Target, a cyanobacterial GIY-YIG nuclease family protein: MTDDVEVQALAILDSLTNTPFEQCIPITRSFKNVTANASIYAVRHRELGLLYVGKTRYSRERFRDGHKAFLWSWLDHYDPEDVRLLLYPLDFIQLQTLSSSLEAIIIAAAKPPYNARYPARD

Starting binder, a nanobody: QVQLVESGGGLVQAGGSLRLSCAASGRGFSLYSVGWFRQAPGKERDIVAAISGNAVYTYYADSVKGRFTISRDNAKNTVYLQMNSLKPEDTAVYYCNAQGLNLPPLTLIVSWGQGTQVTVSS

Modelled complex:
Amino acid sequence: MTDDVEVQALAILDSLTNTPFEQCIPITRSFKNVTANASIYAVRHRELGLLYVGKTRYSRERFRDGHKAFLWSWLDHYDPEDVRLLLYPLDFIQLQTLSSSLEAIIIAAAKPPYNARYPARD
Amino acid sequence: QVQLVESGGGLVQAGGSLRLSCAASGRGFSLYSVGWFRQAPGKERDIVAAISGNAVYTYYADSVKGRFTISRDNAKNTVYLQMNSLKPEDTAVYYCNAQGLNLPPLTLIVSWGQGTQVTVSS
Repeated sequence: MTDDVEVQALAILDSLTNTPFEQCIPITRSFKNVTANASIYAVRHRELGLLYVGKTRYSRERFRDGHKAFLWSWLDHYDPEDVRLLLYPLDFIQLQTLSSSLEAIIIAAAKPPYNARYPARD
Repeated sequence: QVQLVESGGGLVQAGGSLRLSCAASGRGFSLYSVGWFRQAPGKERDIVAAISGNAVYTYYADSVKGRFTISRDNAKNTVYLQMNSLKPEDTAVYYCNAQGLNLPPLTLIVSWGQGTQVTVSS
């Protein structure tokens, strides 16, 4: 039997990769446009694809200052019109039991370039 | 899209048992994760137990582990909470909650039932 968490992770990765760029959320310096439940998220580039995968752990929480600073340490290299954010919201069972495993499997499978510099954060 | 109705609450003596039911109507119930939450007067609503749509994953709060069992019957669109060895501290309104994903753009669909009272007398 294929490990169920791996099946879920790969389905999430497919969604993070293949959702049309136009449906992803534009990014501002403050990330003010990001209001979501706890999620696995992706930073998408219009041409380059998946740049980074991370997670948010709290419902409706804005990105914390340190997290934003990390993202902007490399986001400043890109035209703002070419980068967007995609959130995959997690239900409470995924959040309570699976989120770290899901994130780890997705990162290992996709190997986004900015995750190699900064392994998954807790 | 999913409507939930709880039943099975009532008055029971300490040490007794109750079985709560959460009956769903609407499409795709087997795709939803379902949780039981409880709220005592003056307290916040807390998660008690949860089960994934395919029933592969379950979660229990420490306070109920070993005494409560969550299960689902997808043919009947129903999730159950078997509550054994009940204590006065279990007195609360019990709510079921279903969470699933909408189609793109991805949003978390959250449905709550109206609640069922459980009262455990000493």

The target site runs from a strand (Leu86 to Pro89), through a loop carrying Asp91, into a helical stretch with Phe92, Ile93, Gln96, Thr97 and Leu98. Asp4 and Val5 lie nearby. Numbering is sequential along each chain.

All structures and outcomes here are computed, and none has been confirmed by experiment. Each mutant edits the current lead, initially the starting binder.

## Mutant 1

Binder Gln99 hydrogen-bonds to the backbone of target Phe92, which Asn97 grazes. Leu106 meets target Tyr88, and Val56 has no steady contact. Is V56Y, N97V, Q99I and L106F together a downgrade?

Prediction: Yes, a downgrade, with no reliable pose. Isoleucine cannot make glutamine's side-chain hydrogen bond, though any of the edits could be responsible.

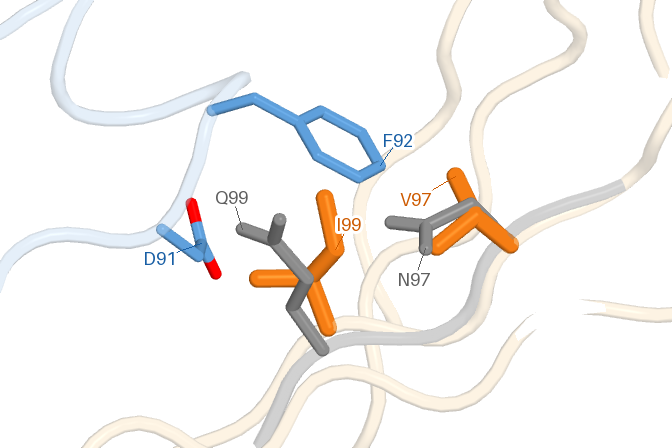
Q99I and N97V overlaid on the earlier pose near Asp91 and Phe92, with old side chains gray, new ones orange and target residues blue. Dashes in these pictures mark polar contacts in a single prediction; some don't hold up in repeat predictions, and the text doesn't count them.

## Mutant 2

Binder Ser33 hydrogen-bonds to target Asp91, and Tyr57 to the Val5 backbone. Thr58 skims target Ile93 and Thr97, while Leu108 rests on Pro89 and Asp91. Are S33N, Y57F, T58E and L108Q bad news?

Prediction: Yes, bad news for binding. The placement becomes uncertain. Losing the tyrosine hydroxyl and the leucine's nonpolar surface may both contribute.

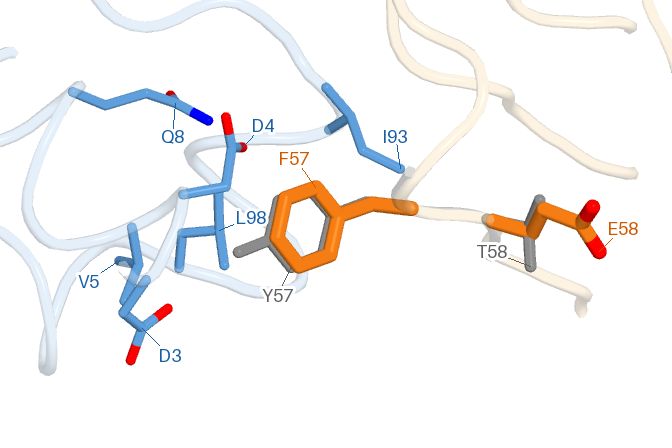
Y57F and T58E overlaid on the earlier pose near target Val5, Ile93 and Leu98.

## Mutant 3

Binder Leu108 lies against target Pro89 and Asp91. Should we worry about L108F alone?

Prediction: Yes, binding is expected to worsen. No dependable pose emerges, so contacts cannot show why.

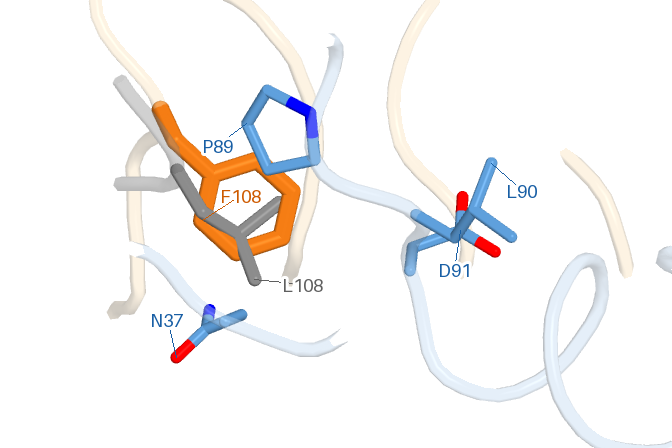
L108F beside target Pro89, Leu90 and Asp91.

## Mutant 4

Binder Asn54, in CDR2, just brushes target Asp4. What verdict does N54Y deserve?

Prediction: Unfavourable; modelled binding goes down and the pose is unresolved. A ring may be too bulky beside this aspartate.

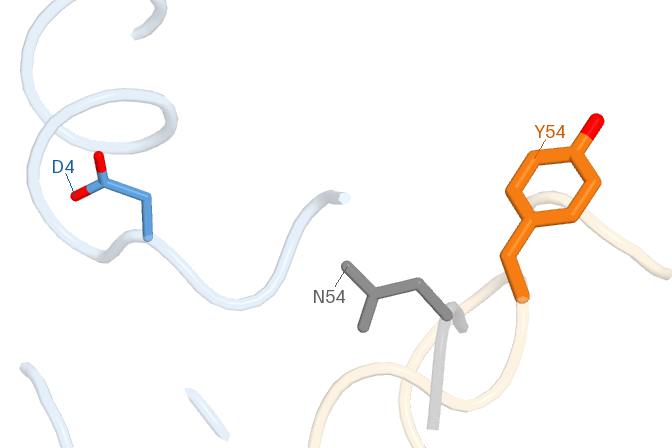
N54Y beside target Asp4.

## Mutant 5

Binder Ser33 bonds to target Asp91, and Leu101 covers Tyr88 and Pro89. Gly35 and Pro104 graze target Phe92 and Gln23, respectively. Which way does binding move with S33I, G35I, L101Y and P104T?

Prediction: Downward, without a trustworthy pose. Ile33 lacks a hydroxyl for Asp91, one possible cause among several.

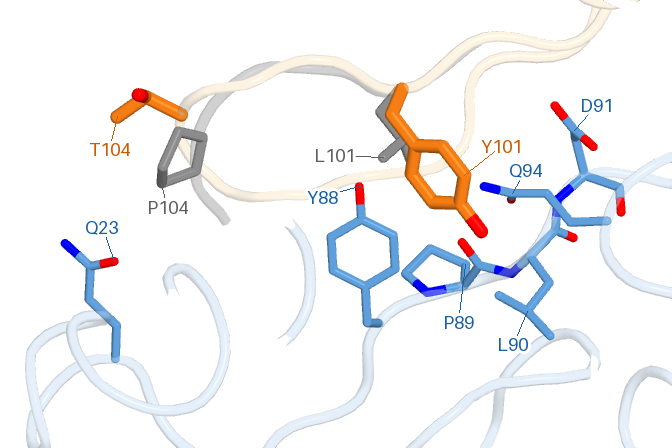
L101Y and P104T overlaid on the earlier pose near target Gln23, Tyr88 and Pro89.

## Mutant 6

Binder Gly35 and Asn97 sit at the edge of target Phe92, Leu106 touches Tyr88, and Val56 has no regular partner. How would G35L, V56Y, N97D and L106I fare?

Prediction: Likely worse than the current lead, with no settled placement. Leu35 might crowd Phe92, but its effect is not isolated.

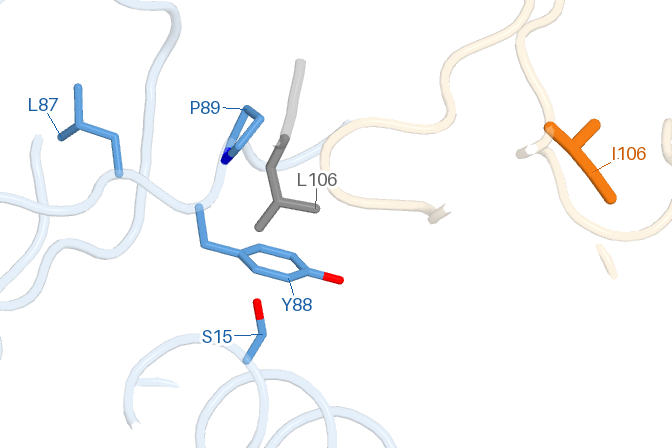
L106I overlaid on the earlier pose near target Leu87, Tyr88 and Pro89.

## Mutant 7

Binder Ser33, in CDR1, bonds to target Asp91 and touches Phe92 and Ile93. Is S33T a downgrade?

Prediction: No, an upgrade, and it becomes the current lead. Thr33 keeps the Asp91 bond and Ile93 contact but leaves Phe92. Binder Ala50 gains target Ile93, Tyr59 trades Thr97 for Phe92, and Gln99 stops packing against Phe92. Threonine probably suits this mixed surface by keeping the hydroxyl while adding only a methyl.

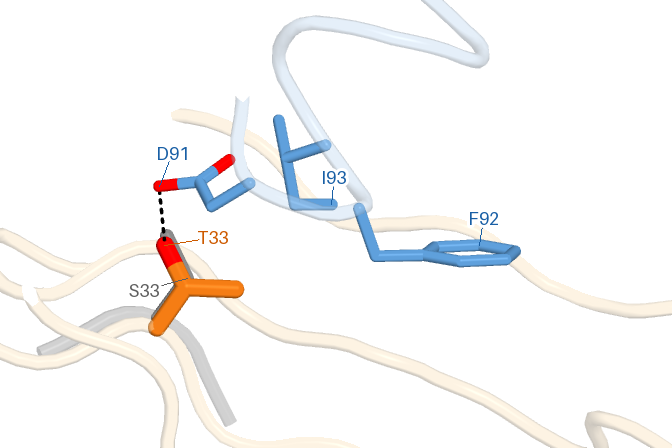
S33T beside target Asp91, Phe92 and Ile93.

## Mutant 8

Binder Ala50 meets target Phe92 and Ile93, Asn54 brushes Asp4, and Leu106 covers Tyr88 and Pro89. Tyr57 touches target Asp4, Ile93 and Leu98 and bonds to Val5. Are A50Y, N54Y, Y57R and L106N bad news?

Prediction: Yes, very bad news, and no credible pose remains. Added bulk and lost nonpolar packing are both plausible causes.

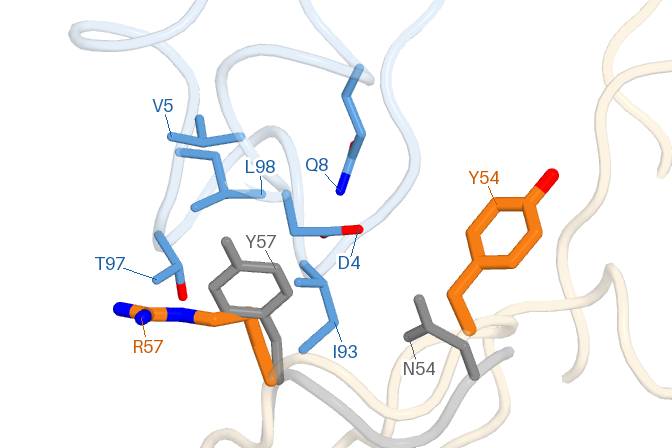
Y57R and N54Y overlaid on the earlier pose near target Asp4, Ile93 and Leu98.

## Mutant 9

Binder Ala55, in CDR2, makes no lasting target contact. Might A55G wreck binding?

Prediction: No, it seems to leave binding alone. Glycine makes no steady contact either, so the methyl is probably dispensable. The current lead keeps Ala55.

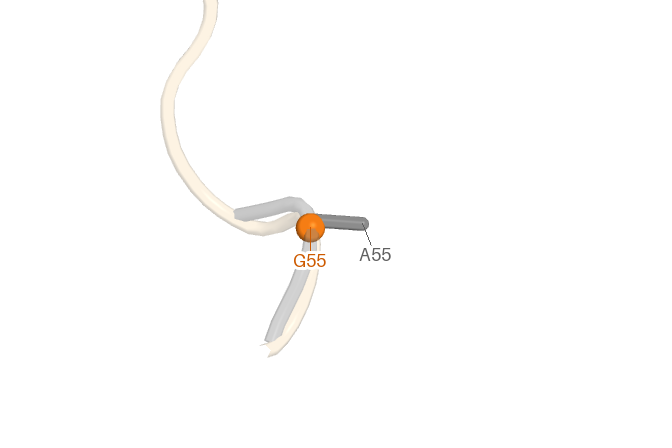
A55G, with no target residue close enough to draw.

## Mutant 10

Binder Thr33 and Tyr57 bond to target Asp91 and Val5, respectively, and both touch Ile93. Leu101 meets target Tyr88 and Pro89, and Pro104 skims Gln23. What is the verdict on T33R, Y57N, L101I and P104I?

Prediction: Strongly unfavourable; computed binding falls steeply, with no reliable pose. Arginine could in principle pair with Asp91, but may be too long here, and Asn57 gives up the ring. Blame cannot be apportioned.

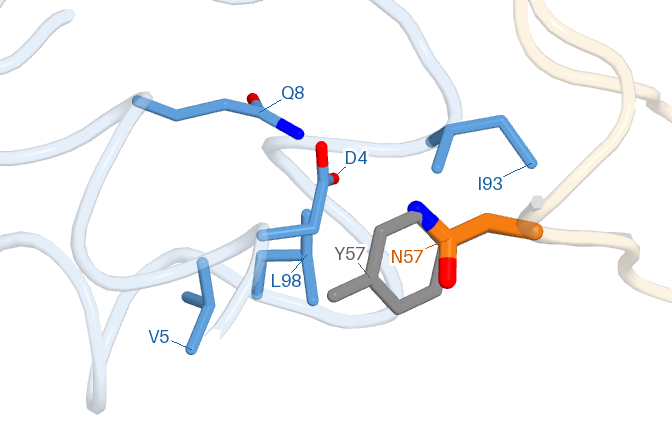
Y57N overlaid on the earlier pose near target Val5, Ile93 and Leu98.

## Mutant 11

Binder Thr33 bonds to target Asp91 and nestles against Ile93. Which way does T33W move binding?

Prediction: Sharply downward, leaving the placement in doubt. Tryptophan removes the hydroxyl and probably overfills the space.

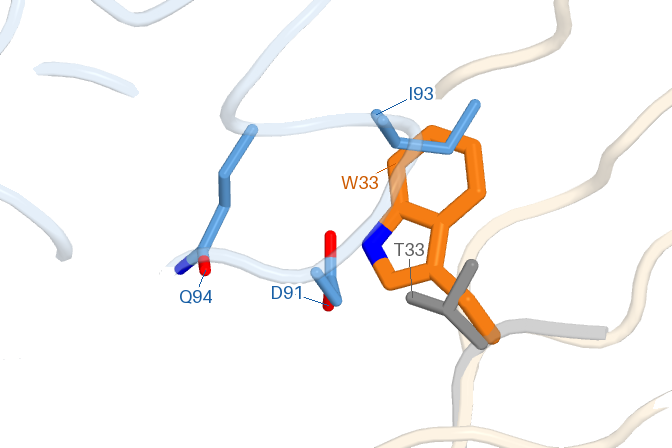
T33W overlaid on the earlier pose near target Asp91, Ile93 and Gln94.

## Mutant 12

Binder Gln99, in CDR3, leans on target Asp91 and bonds to the Phe92 backbone. How would Q99H fare?

Prediction: Likely far worse than the current lead, with no dependable pose. Histidine can hydrogen-bond, but its ring may not match glutamine's reach and flexibility.

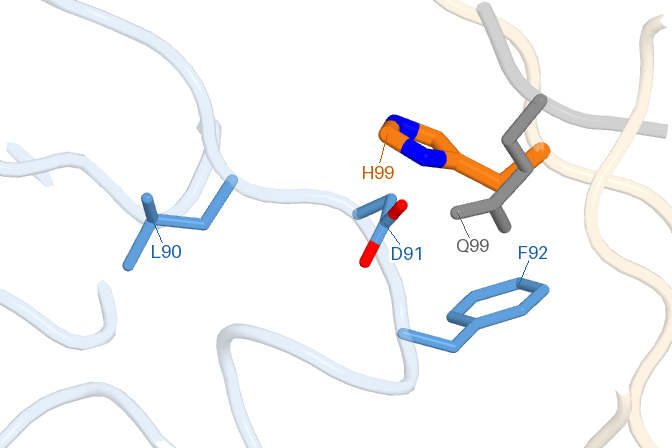
Q99H beside target Leu90, Asp91 and Phe92.

## Mutant 13

Binder Asn54 lightly touches target Asp4. Is N54W a downgrade?

Prediction: Yes, a large one, and the pose is uncertain. Together with N54Y, this suggests that large aromatics fit poorly here.

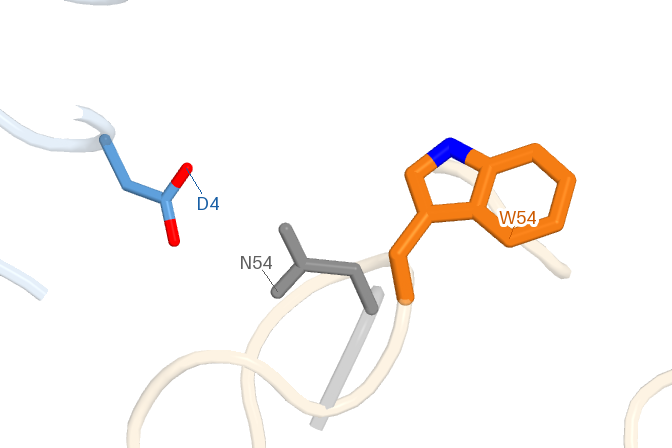
N54W beside target Asp4.

## Mutant 14

Binder Tyr59, in CDR2, rests on target Phe92 and Gln96. Is Y59W bad news?

Prediction: No, good news, and it joins S33T in the current lead. Trp59 retains only the Phe92 contact. Its broader ring may cover that phenylalanine better, though the contacts alone do not explain the gain.

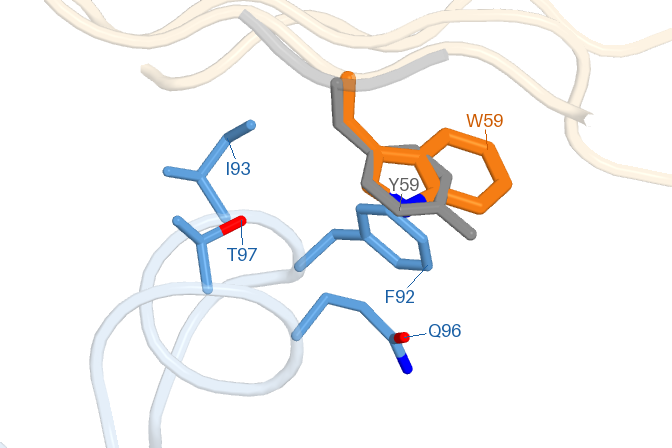
Y59W beside target Phe92, Gln96 and Thr97.

## Mutant 15

Binder Leu108 still meets target Pro89 and Asp91. Should we worry about L108F on this background?

Prediction: Yes, binding is expected to weaken. Phe108 keeps both contacts and adds target Leu90, so touching more residues does not guarantee improvement. The contacts leave the loss unexplained.

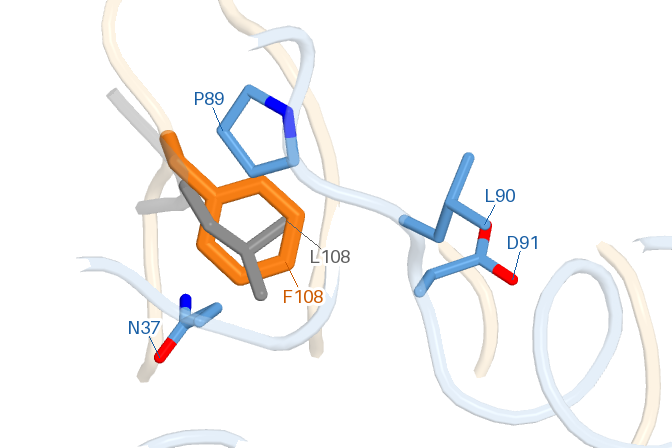
L108F beside target Pro89, Leu90 and Asp91.

## Mutant 16

In binder CDR3, Gly100, Leu103 and Pro105 have no steady target contacts, while Leu108 touches Pro89 and Asp91. What verdict do G100L, L103T, P105S and L108F earn together?

Prediction: Favourable; modelled binding goes up, and all four enter the current lead. Phe108 again adds target Leu90, Thr103 grazes Tyr88, and Leu100 and Ser105 find no steady partner. Binder Trp59 gains target Gln96 and Thr97, while Gln99 loses Asp91. Since L108F alone is a setback, the other edits make the difference, perhaps by reshaping the loop, but none can be singled out.

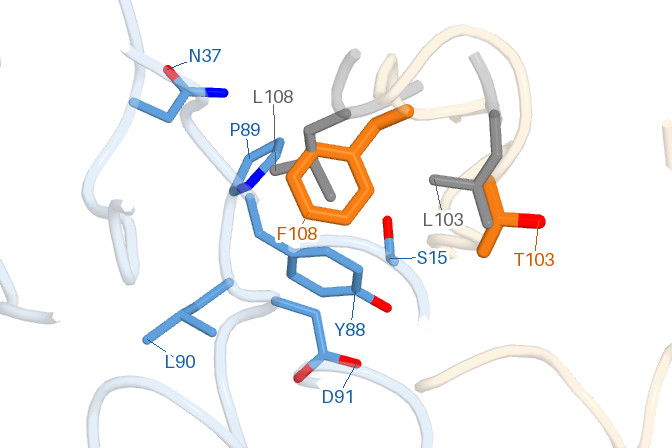
L108F and L103T beside target Tyr88, Pro89, Leu90 and Asp91.

## Mutant 17

Binder Tyr57 lies across target Asp4, Ile93 and Leu98. Which way does Y57R move binding?

Prediction: Steeply downward. Arg57 forms a salt bridge with target Asp91 and touches Asp3 and Ile93, but abandons Asp4 and Leu98. Binder Ala50 and Trp59 lose target Phe92, and Asn54 loses a hydrogen bond to Asp4. Binder Phe37 and Asn97 pick up Phe92, and Gln99 regains Asp91. The charge pair apparently cannot repay the disrupted packing.

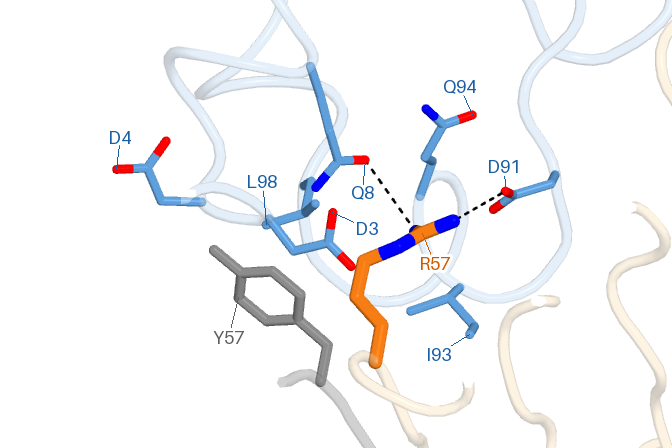
Y57R among target Asp3, Asp4, Asp91, Ile93 and Leu98.

## What the target wants

The best design is mutant 16, carrying S33T, Y59W, G100L, L103T, P105S and L108F. It is predicted to bind far better than the start, with moderate confidence in its interface.

Final binder: QVQLVESGGGLVQAGGSLRLSCAASGRGFSLYTVGWFRQAPGKERDIVAAISGNAVYTWYADSVKGRFTISRDNAKNTVYLQMNSLKPEDTAVYYCNAQLLNTPSLTFIVSWGQGTQVTVSS

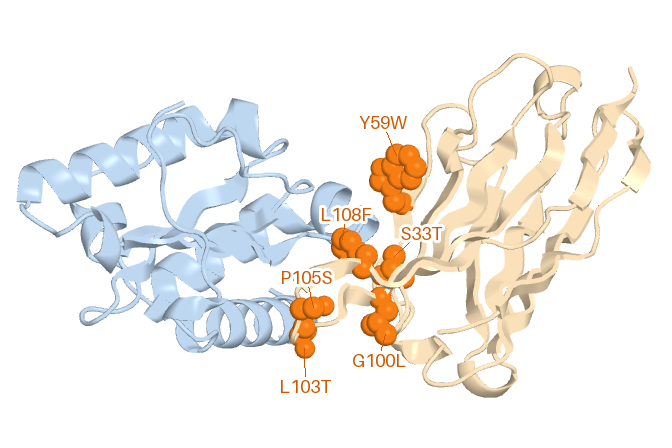
The final complex, with the target pale blue, the binder pale orange and side chains changed from the start as orange spheres.

The predictions favour nonpolar cover for target Phe92, Ile93 and Leu98, supplied by binder Ile47, Ala50, Tyr57 and Trp59. Binder Leu101 and Leu106 cover the strand around target Tyr88. Phe108 reaches target Pro89 to Asp91, but is favoured only alongside the other CDR3 edits.

They also favour well-fitted polar side chains: binder Thr33 for target Asp91, Asn54 for Asp4, and Gln99 for the Phe92 backbone. They argue against tryptophan at binder position 33, large aromatics at 54, histidine at 99, and trading Tyr57 for arginine, even when that buys a salt bridge.